The target is a fatty acid-binding protein from the storage mite Lepidoglyphus destructor, and the binder is an antibody Fv, a heavy and a light variable domain. Structures and affinity changes alike are computed by a structure prediction model, not measured, so whether any of these designs really binds is unknown.

Target sequence: MANIAGQYKLDKSENFDQFLDKLGVGFLVKTAAKTVKPTLEVAVDGDTYIFRSLSTFKNTEIKFKLGEEFEEDRADGKRVKTVIVKDGDNKFVQTQYGDKEVKVVREFKGDEVEVTASVDGVTSVRPYKRA

Starting design, heavy then light: VH: QVQLQESGPGLVAPSQSLSITCTVSGFSASEYRHNWVRQPPGKGLEWLGMIYASGTPEYNSALKSRLSISKDNSKSQVFLKMNSLHTDDTARYYCARKFRPRMDYWGQGTTVTVSS VL: DIVLTQSPASLSASVGETVTITCRASGNIYILLAWYQQKQGKSPQLLVYYSSSLADGVPSRFSGSGSGTQYSLKINSLQPDDFGSYYCQHLQDSSTFGGGTKLEIK

Residues are numbered sequentially along each chain, not by an antibody scheme. In the modelled starting complex, the binder sits on a face of the target built from strands and the loops between them. On the heavy chain, Arg33 and Pro101 rest against target Tyr97, the Tyr52 side chain hydrogen-bonds to the backbone of target Gly98, and Arg100 forms a salt bridge with target Glu69. On the light chain, Tyr30 covers target Val93 and Val105, Ile31 meets target Val85 and Asp87, Leu32 lies on target Lys103, and Tyr50 touches target Val85. Light Asp93 hydrogen-bonds through its backbone to target Glu101, with two negative side chains close together there. This is the first parent sequence. Each variant below carries two substitutions, so its outcome belongs to the pair.

What happens when heavy Pro101Tyr, in the third heavy CDR loop, is combined with light His90Arg, in the third light one? One substitution adds a large aromatic ring, the other a positive charge.

Result: This variant is expected to reduce affinity strongly, and the parent sequence stays as it is. Pro101 rests on target Tyr97 and His90 only grazes target Lys103. Neither replacement is placed reliably by the model. One possible reason is that Arg90 brings positive charge towards a lysine.

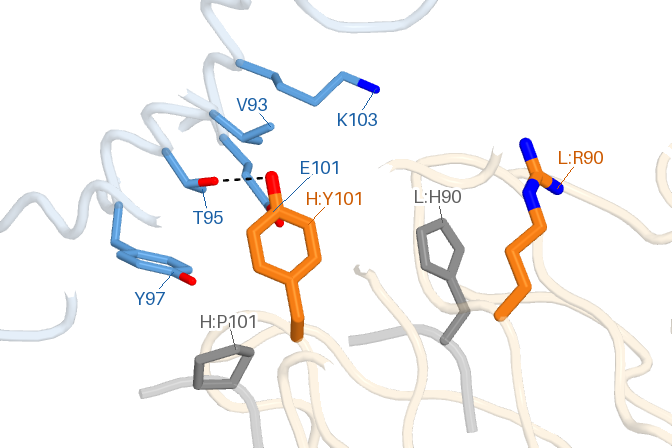
Heavy Pro101Tyr and light His90Arg near target Val93, Thr95, Tyr97, Glu101 and Lys103, with the old side chains gray, the new ones orange and the target's residues blue. In every panel, a dashed line is a polar contact in that particular model; some don't hold up in repeat predictions, and the text doesn't count them.

Does the interface gain or lose from heavy Ser30Thr, in the first CDR loop, together with heavy Tyr52Arg, in the second? The first is a small change between two hydroxyl side chains; the second trades an aromatic ring for a positive charge.

Result: The pair is expected to enhance affinity. Both substitutions are carried forward into a new parent sequence. The Tyr52 side chain hydrogen-bonds to the backbone of target Gly98; that of Arg52 bonds instead to the backbone of neighbouring target Asp99 and lies against that residue. A positive side chain plausibly suits this acidic spot. Position 30 has no steady target contact before or after, so its share is unclear.

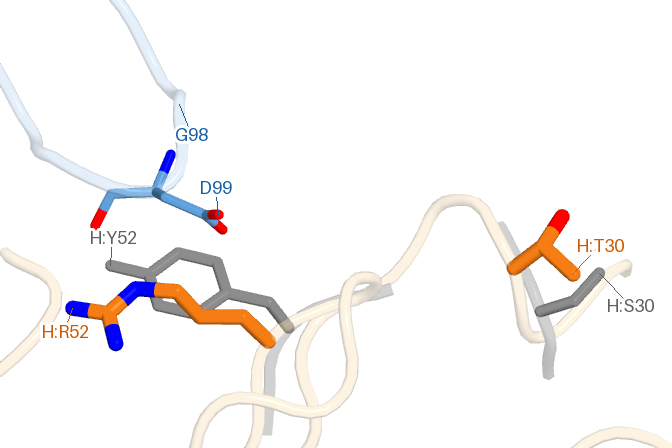
Heavy Tyr52Arg and Ser30Thr beside target Gly98 and Asp99.

How does the light chain fare with Tyr30Thr, in its first CDR loop, and Tyr50Lys, in its second? Two aromatic rings give way to a small polar side chain and a charged one.

Result: A large loss of affinity is predicted, so the parent sequence is kept. Tyr30 covers target Val93, Lys103 and Val105, while Tyr50 lies on target Val83 and Val85. The model finds no dependable position for Thr30 or Lys50. Small or charged side chains probably cover these valines less well than tyrosine does.

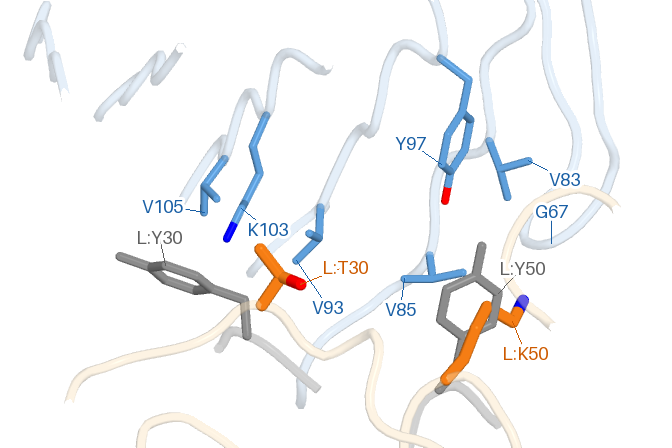
Light Tyr30Thr and Tyr50Lys, laid onto the earlier design's pose, near target Gly67, Val83, Val85, Val93, Tyr97, Lys103 and Val105.

What do heavy Phe99Trp and light Asp93Gln do, both in third CDR loops? One enlarges an aromatic side chain; the other removes a negative charge but stays polar.

Result: Affinity is expected to improve, and both substitutions join the parent sequence. Asp93 sits close to target Glu101, negative beside negative; Gln93 rests on target Asp120 instead. Heavy Arg33 now forms a salt bridge with Glu101 and hydrogen-bonds to the backbone of Asp99. Relief of the like-charge clash is a likely contributor. Phe99 only brushes target Glu69 and Trp99 has no steady contact, so its role stays open. Two smaller contacts disappear: heavy Arg100 with target Lys81, and light Tyr50 with target Val83.

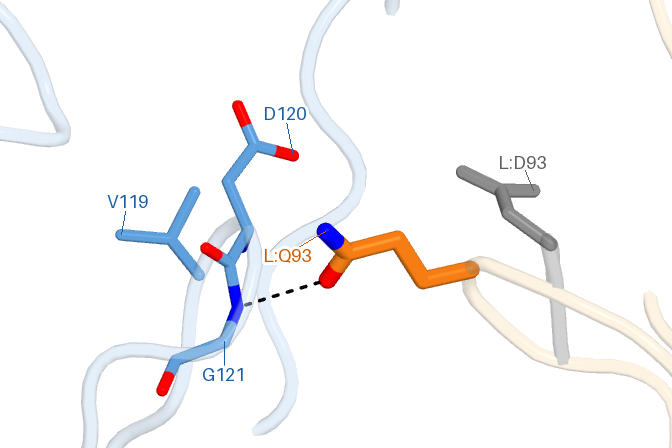
Light Asp93Gln near target Val119, Asp120 and Gly121, with the old binder laid onto the new pose.

Can the heavy chain take Arg33Leu, in its first CDR loop, alongside Ser54Thr, in its second? The first swaps charge for a greasy side chain; the second adds one methyl group.

Result: The model expects a severe drop in affinity, and neither substitution is kept. Arg33 forms a salt bridge with target Glu101 and hydrogen-bonds to the backbone of target Asp99, whereas Leu33 merely skims Glu101. Ser54 hydrogen-bonds to Asp99 through both backbone and side chain; Thr54 still touches Asp99 but loses both bonds. Leucine cannot replace arginine's charge, which may account for part of the loss.

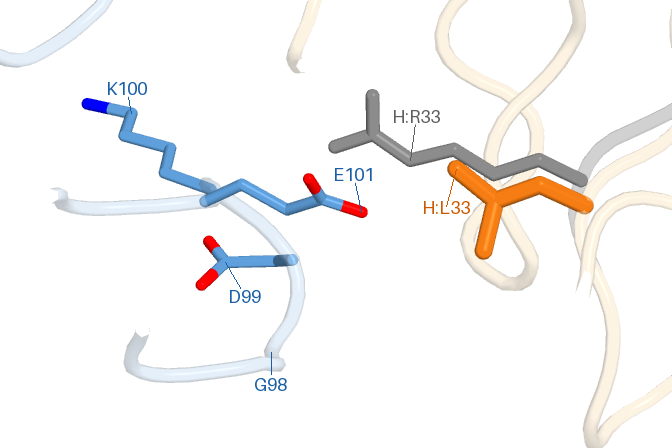
Heavy Arg33Leu beside target Gly98, Asp99, Lys100 and Glu101.

What follows from heavy Arg100Gln, in the third CDR loop, with light Asn28Gln, in the first? The heavy chain loses a charge, and the light chain gains a slightly longer amide.

Result: Affinity is expected to fall sharply; the parent sequence is unchanged. Arg100 pairs with target Glu69 and lies against target Tyr97, while Asn28 only glances target Asp87. Neither glutamine settles into a trustworthy position. Being uncharged, Gln100 cannot form the salt bridge, a probable factor.

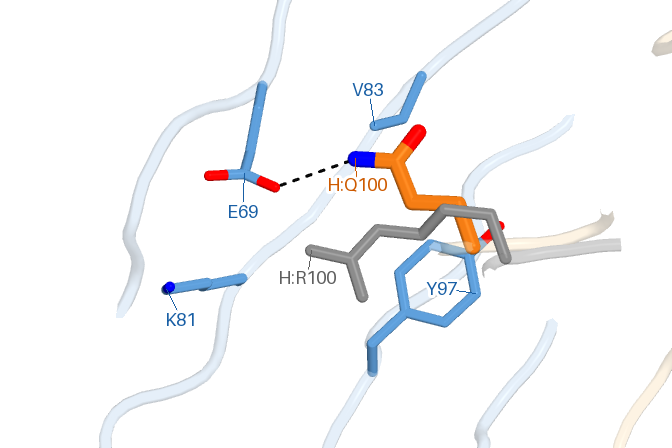
Heavy Arg100Gln near target Glu69, Lys81, Val83 and Tyr97.

Is there room for heavy Ser54Tyr, in the second CDR loop, when heavy Arg100Thr shortens a side chain in the third?

Result: This variant is also expected to cost a great deal of affinity, and the parent sequence stands. Ser54 makes its two hydrogen bonds to target Asp99, and Arg100 its salt bridge to target Glu69 and its contact with Tyr97. The model places neither Tyr54 nor Thr100 with confidence. Threonine lacks the charge and the reach of arginine, which may matter here.

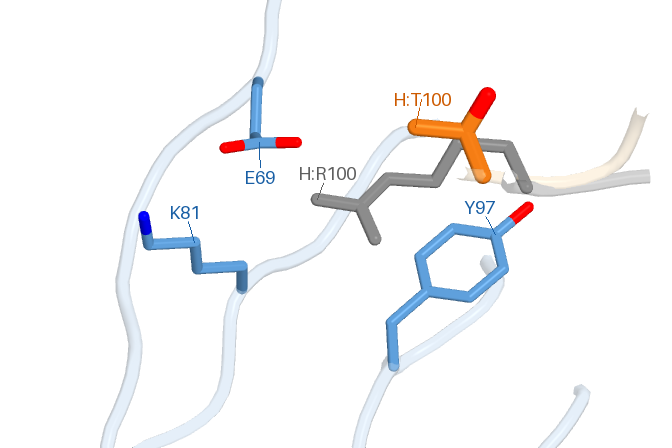
Heavy Arg100Thr, laid onto the earlier design's pose, near target Glu69, Lys81 and Tyr97.

Are near relatives good enough: heavy Arg52Lys, in the second CDR loop, which keeps the positive charge, and light Tyr30Leu, in the first, which keeps a greasy side chain?

Result: Apparently not together, for affinity is predicted to drop steeply and both substitutions are dropped. In the parent, Arg52 hydrogen-bonds to the backbone of target Asp99 and forms a salt bridge with target Asp120; Tyr30 covers target Lys91, Val93 and Val105. Neither new side chain has a reliable placement, so the contacts do not show which one matters more. Leucine does lack tyrosine's aromatic ring and hydroxyl.

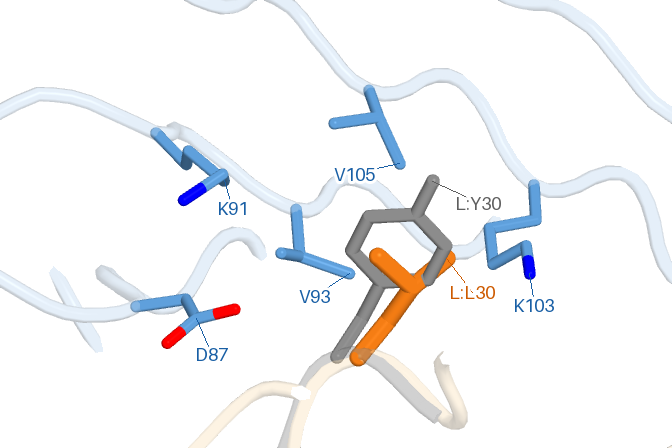
Light Tyr30Leu, laid onto the earlier design's pose, near target Asp87, Lys91, Val93, Lys103 and Val105.

What if heavy Arg100Ile makes the third CDR loop greasier while light Ile31Thr makes the first more polar?

Result: The pair is expected to weaken binding greatly, leaving the parent sequence in place. Arg100 holds target Glu69 and Tyr97; Ile31 rests on target Val85 and Asp87. Both replacements lack a dependable pose. Isoleucine offers no charge to answer Glu69, a plausible part of the cause.

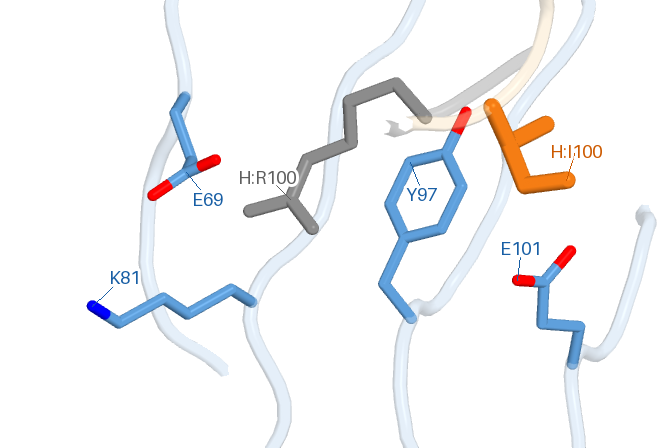
Heavy Arg100Ile, laid onto the earlier design's pose, near target Glu69, Lys81, Tyr97 and Glu101.

Could aromatic rings stand in for two arginines, through heavy Arg33Phe in the first CDR loop and heavy Arg100Phe in the third?

Result: Predicted affinity falls a long way, and the parent sequence keeps both arginines. Arg33 has its salt bridge with target Glu101, and Arg100 has its own with target Glu69. Neither phenylalanine is positioned with confidence. Phenylalanine can contact a surface but cannot pair with an acid, so the lost charges probably count.

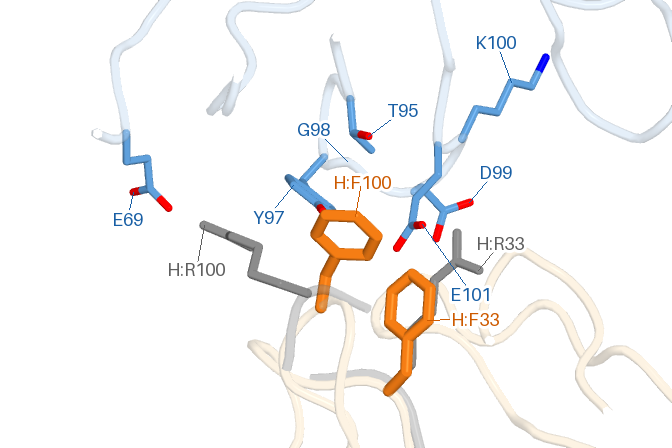
Heavy Arg33Phe and Arg100Phe, laid onto the earlier design's pose, near target Glu69, Thr95, Tyr97, Gly98, Asp99, Lys100 and Glu101.

How much depends on heavy Arg52Ala, which trims the second CDR loop to a methyl group, and light Ile31Asn, which puts an amide in the first?

Result: A heavy loss of affinity is expected, so neither substitution is adopted. Arg52 bonds to the backbone of target Asp99 and pairs with Asp120, while Ile31 sits on target Val85 and Asp87. The model gives no reliable pose for Ala52 or Asn31. Alanine has neither the charge nor the length to replace arginine, a likely contribution.

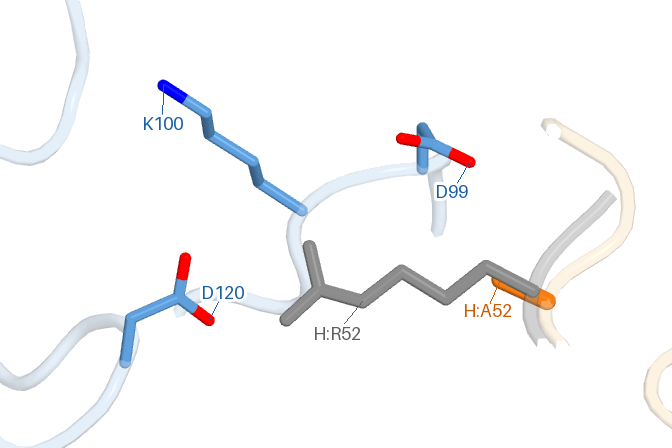
Heavy Arg52Ala, laid onto the earlier design's pose, near target Asp99, Lys100 and Asp120.

What does the light chain make of Ile31Val, a slight trim in its first CDR loop, with Ser53Arg, a long positive side chain in its second?

Result: The combination is expected to enhance affinity, and both substitutions enter the parent sequence. Ile31 touches target Val85 and Asp87; Val31 keeps only Asp87. Ser53 has no steady target contact, whereas the Arg53 side chain hydrogen-bonds to the backbone of target Gly67 and rests on it. Tyr30 also regains Lys103, Tyr50 regains Val83, and light Ser67 touches Asp87. The longer side chain at 53 may explain the new contact with Gly67, but the gain cannot be divided between the two changes.

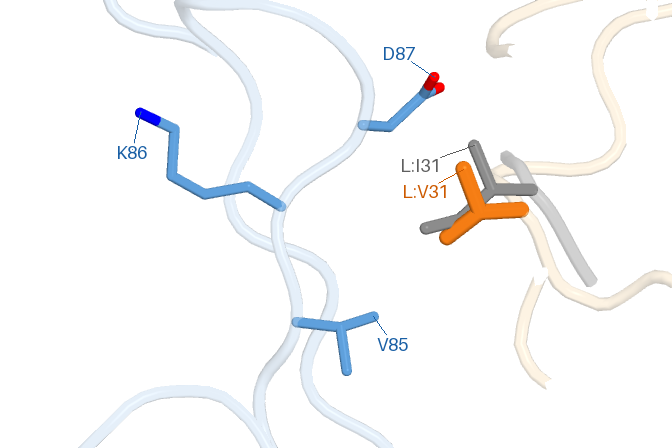
Light Ile31Val near target Val85, Lys86 and Asp87.

Does a positive charge suffice at heavy Arg100Lys, in the third CDR loop, when heavy Glu31Arg reverses a charge in the first?

Result: The model expects affinity to suffer badly, and the parent sequence is retained. Yet Lys100 keeps both the salt bridge with target Glu69 and the contact with Tyr97, and position 31 has no steady target contact either way. The listed contacts do not explain the loss.

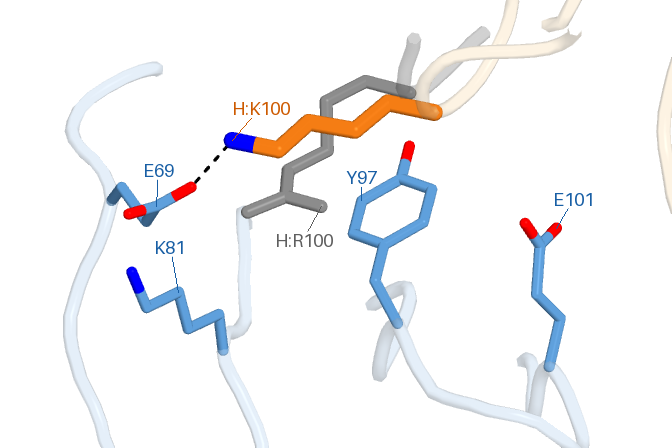
Heavy Arg100Lys near target Glu69, Lys81, Tyr97 and Glu101.

What changes when heavy Pro101Ile alters the third CDR loop and light Tyr50Phe removes a single hydroxyl from the second?

Result: Affinity is expected to decline markedly, so the parent sequence remains. Tyr50 rests on target Val83 and Val85 and hydrogen-bonds to target Tyr97; Phe50 keeps the valines but, without the hydroxyl, loses the bond. That may contribute. Position 101 grazes Tyr97 in both versions. Elsewhere, light Arg53 loses its bond to Gly67 and light Gln92 its bond to Lys103.

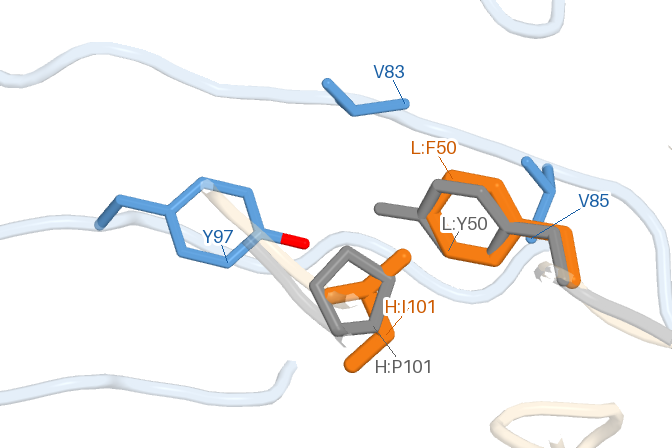
Light Tyr50Phe and heavy Pro101Ile near target Val83, Val85 and Tyr97.

How does heavy Arg33Leu behave in this background, paired with light Val31Leu, both in first CDR loops?

Result: The pair is expected to reduce affinity, and it is not carried forward. Arg33 hydrogen-bonds to the backbones of target Gly98 and Asp99 and forms a salt bridge with Glu101; Leu33 barely reaches Glu101. Leu31 keeps Asp87 and adds Val85, while light Gln93 gains Glu101 and Ser67 loses Asp87. The missing charge at 33 is the likelier weakness.

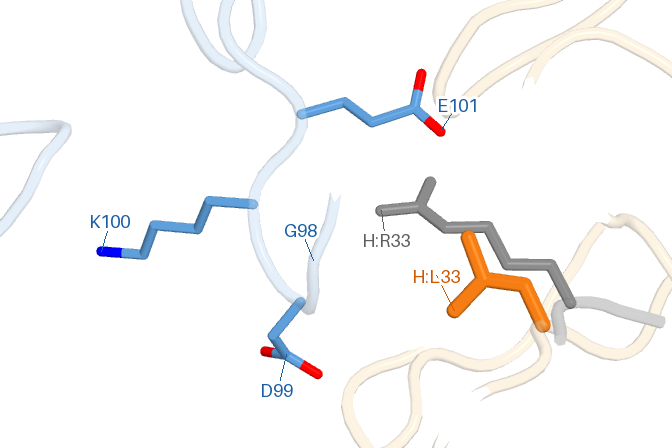
Heavy Arg33Leu beside target Gly98, Asp99, Lys100 and Glu101.

What becomes of two polar contacts when heavy Lys98Gln and light Gln92Ser alter the third CDR loops?

Result: A very large reduction in affinity is predicted, and the parent sequence holds. Lys98 forms a salt bridge with target Glu101, but Gln98 has no steady contact. Gln92 hydrogen-bonds to target Lys103; Ser92 only grazes Glu101. Heavy Arg33, Arg52 and Ser54 also lose some of their bonds to the target. Uncharged Gln98 cannot form the salt bridge, one probable reason.

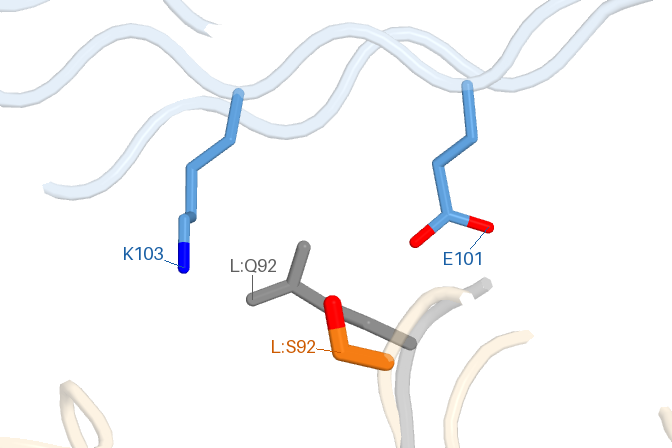
Light Gln92Ser near target Glu101 and Lys103.

And if heavy Glu31Asp shortens an acid in the first CDR loop while heavy Pro101Gly strips the side chain from a position in the third?

Result: Affinity is expected to be lower, and the parent sequence is not replaced. Position 31 still lacks a steady contact, and position 101 still just grazes target Tyr97. The losses lie elsewhere: heavy Lys98 with Glu101, light Arg53 with Gly67 and light Ser67 with Asp87. Glycine's flexibility might play a part, but the contacts do not settle it.

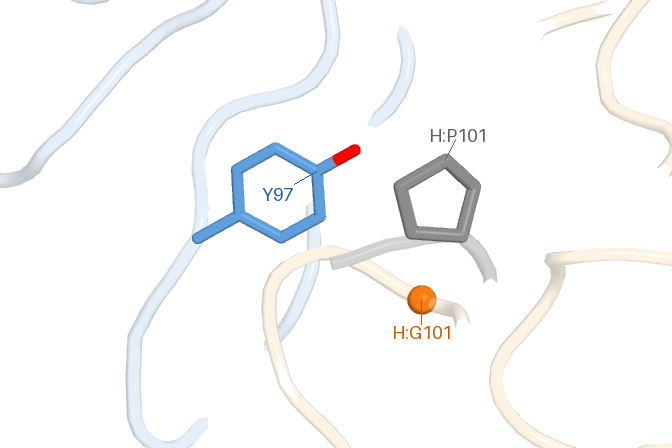
Heavy Pro101Gly beside target Tyr97.

The overall best is therefore the parent sequence carrying heavy Ser30Thr, Tyr52Arg and Phe99Trp with light Ile31Val, Ser53Arg and Asp93Gln. It is predicted to bind far more strongly than the starting design, with a confidently modelled interface.

Best design, heavy then light: VH: QVQLQESGPGLVAPSQSLSITCTVSGFSATEYRHNWVRQPPGKGLEWLGMIRASGTPEYNSALKSRLSISKDNSKSQVFLKMNSLHTDDTARYYCARKWRPRMDYWGQGTTVTVSS VL: DIVLTQSPASLSASVGETVTITCRASGNIYVLLAWYQQKQGKSPQLLVYYSSRLADGVPSRFSGSGSGTQYSLKINSLQPDDFGSYYCQHLQQSSTFGGGTKLEIK

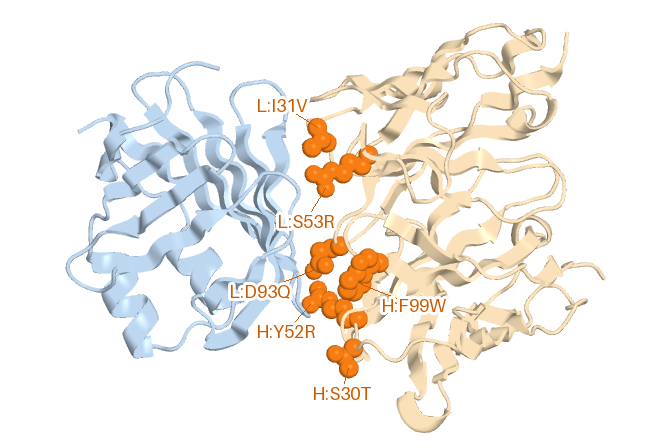
The whole final complex, with the target in pale blue, the binder in pale orange and the side chains that differ from the start as orange spheres.

What does this target want from a binder? The predictions favor positive side chains on the heavy chain facing the target's acids: Arg33 and Lys98 towards Glu101, Arg52 towards Asp99 and Asp120, and Arg100 towards Glu69. Position 100 has the broadest support, since glutamine, threonine, isoleucine, phenylalanine and lysine all do worse there, each with a different partner substitution. Lysine's failure, like that at position 52, hints that charge alone may not be enough. Small Ser54, bonded to Asp99, also looks worth keeping, as threonine and tyrosine both appear in losing pairs.

On the light chain, the predictions favor tyrosine at 30 and 50 over the target's valines, a compact greasy residue at 31, Arg53 reaching Gly67, and uncharged, polar Gln92 and Gln93 near Lys103 and Asp120. They advise against negative charge at 93, beside Glu101, and against giving up the heavy-chain arginines for neutral side chains. Heavy Pro101 is best left alone, though its few contacts do not say why. Because every variant changes two positions, these remain patterns across pairs, not proof for any single residue.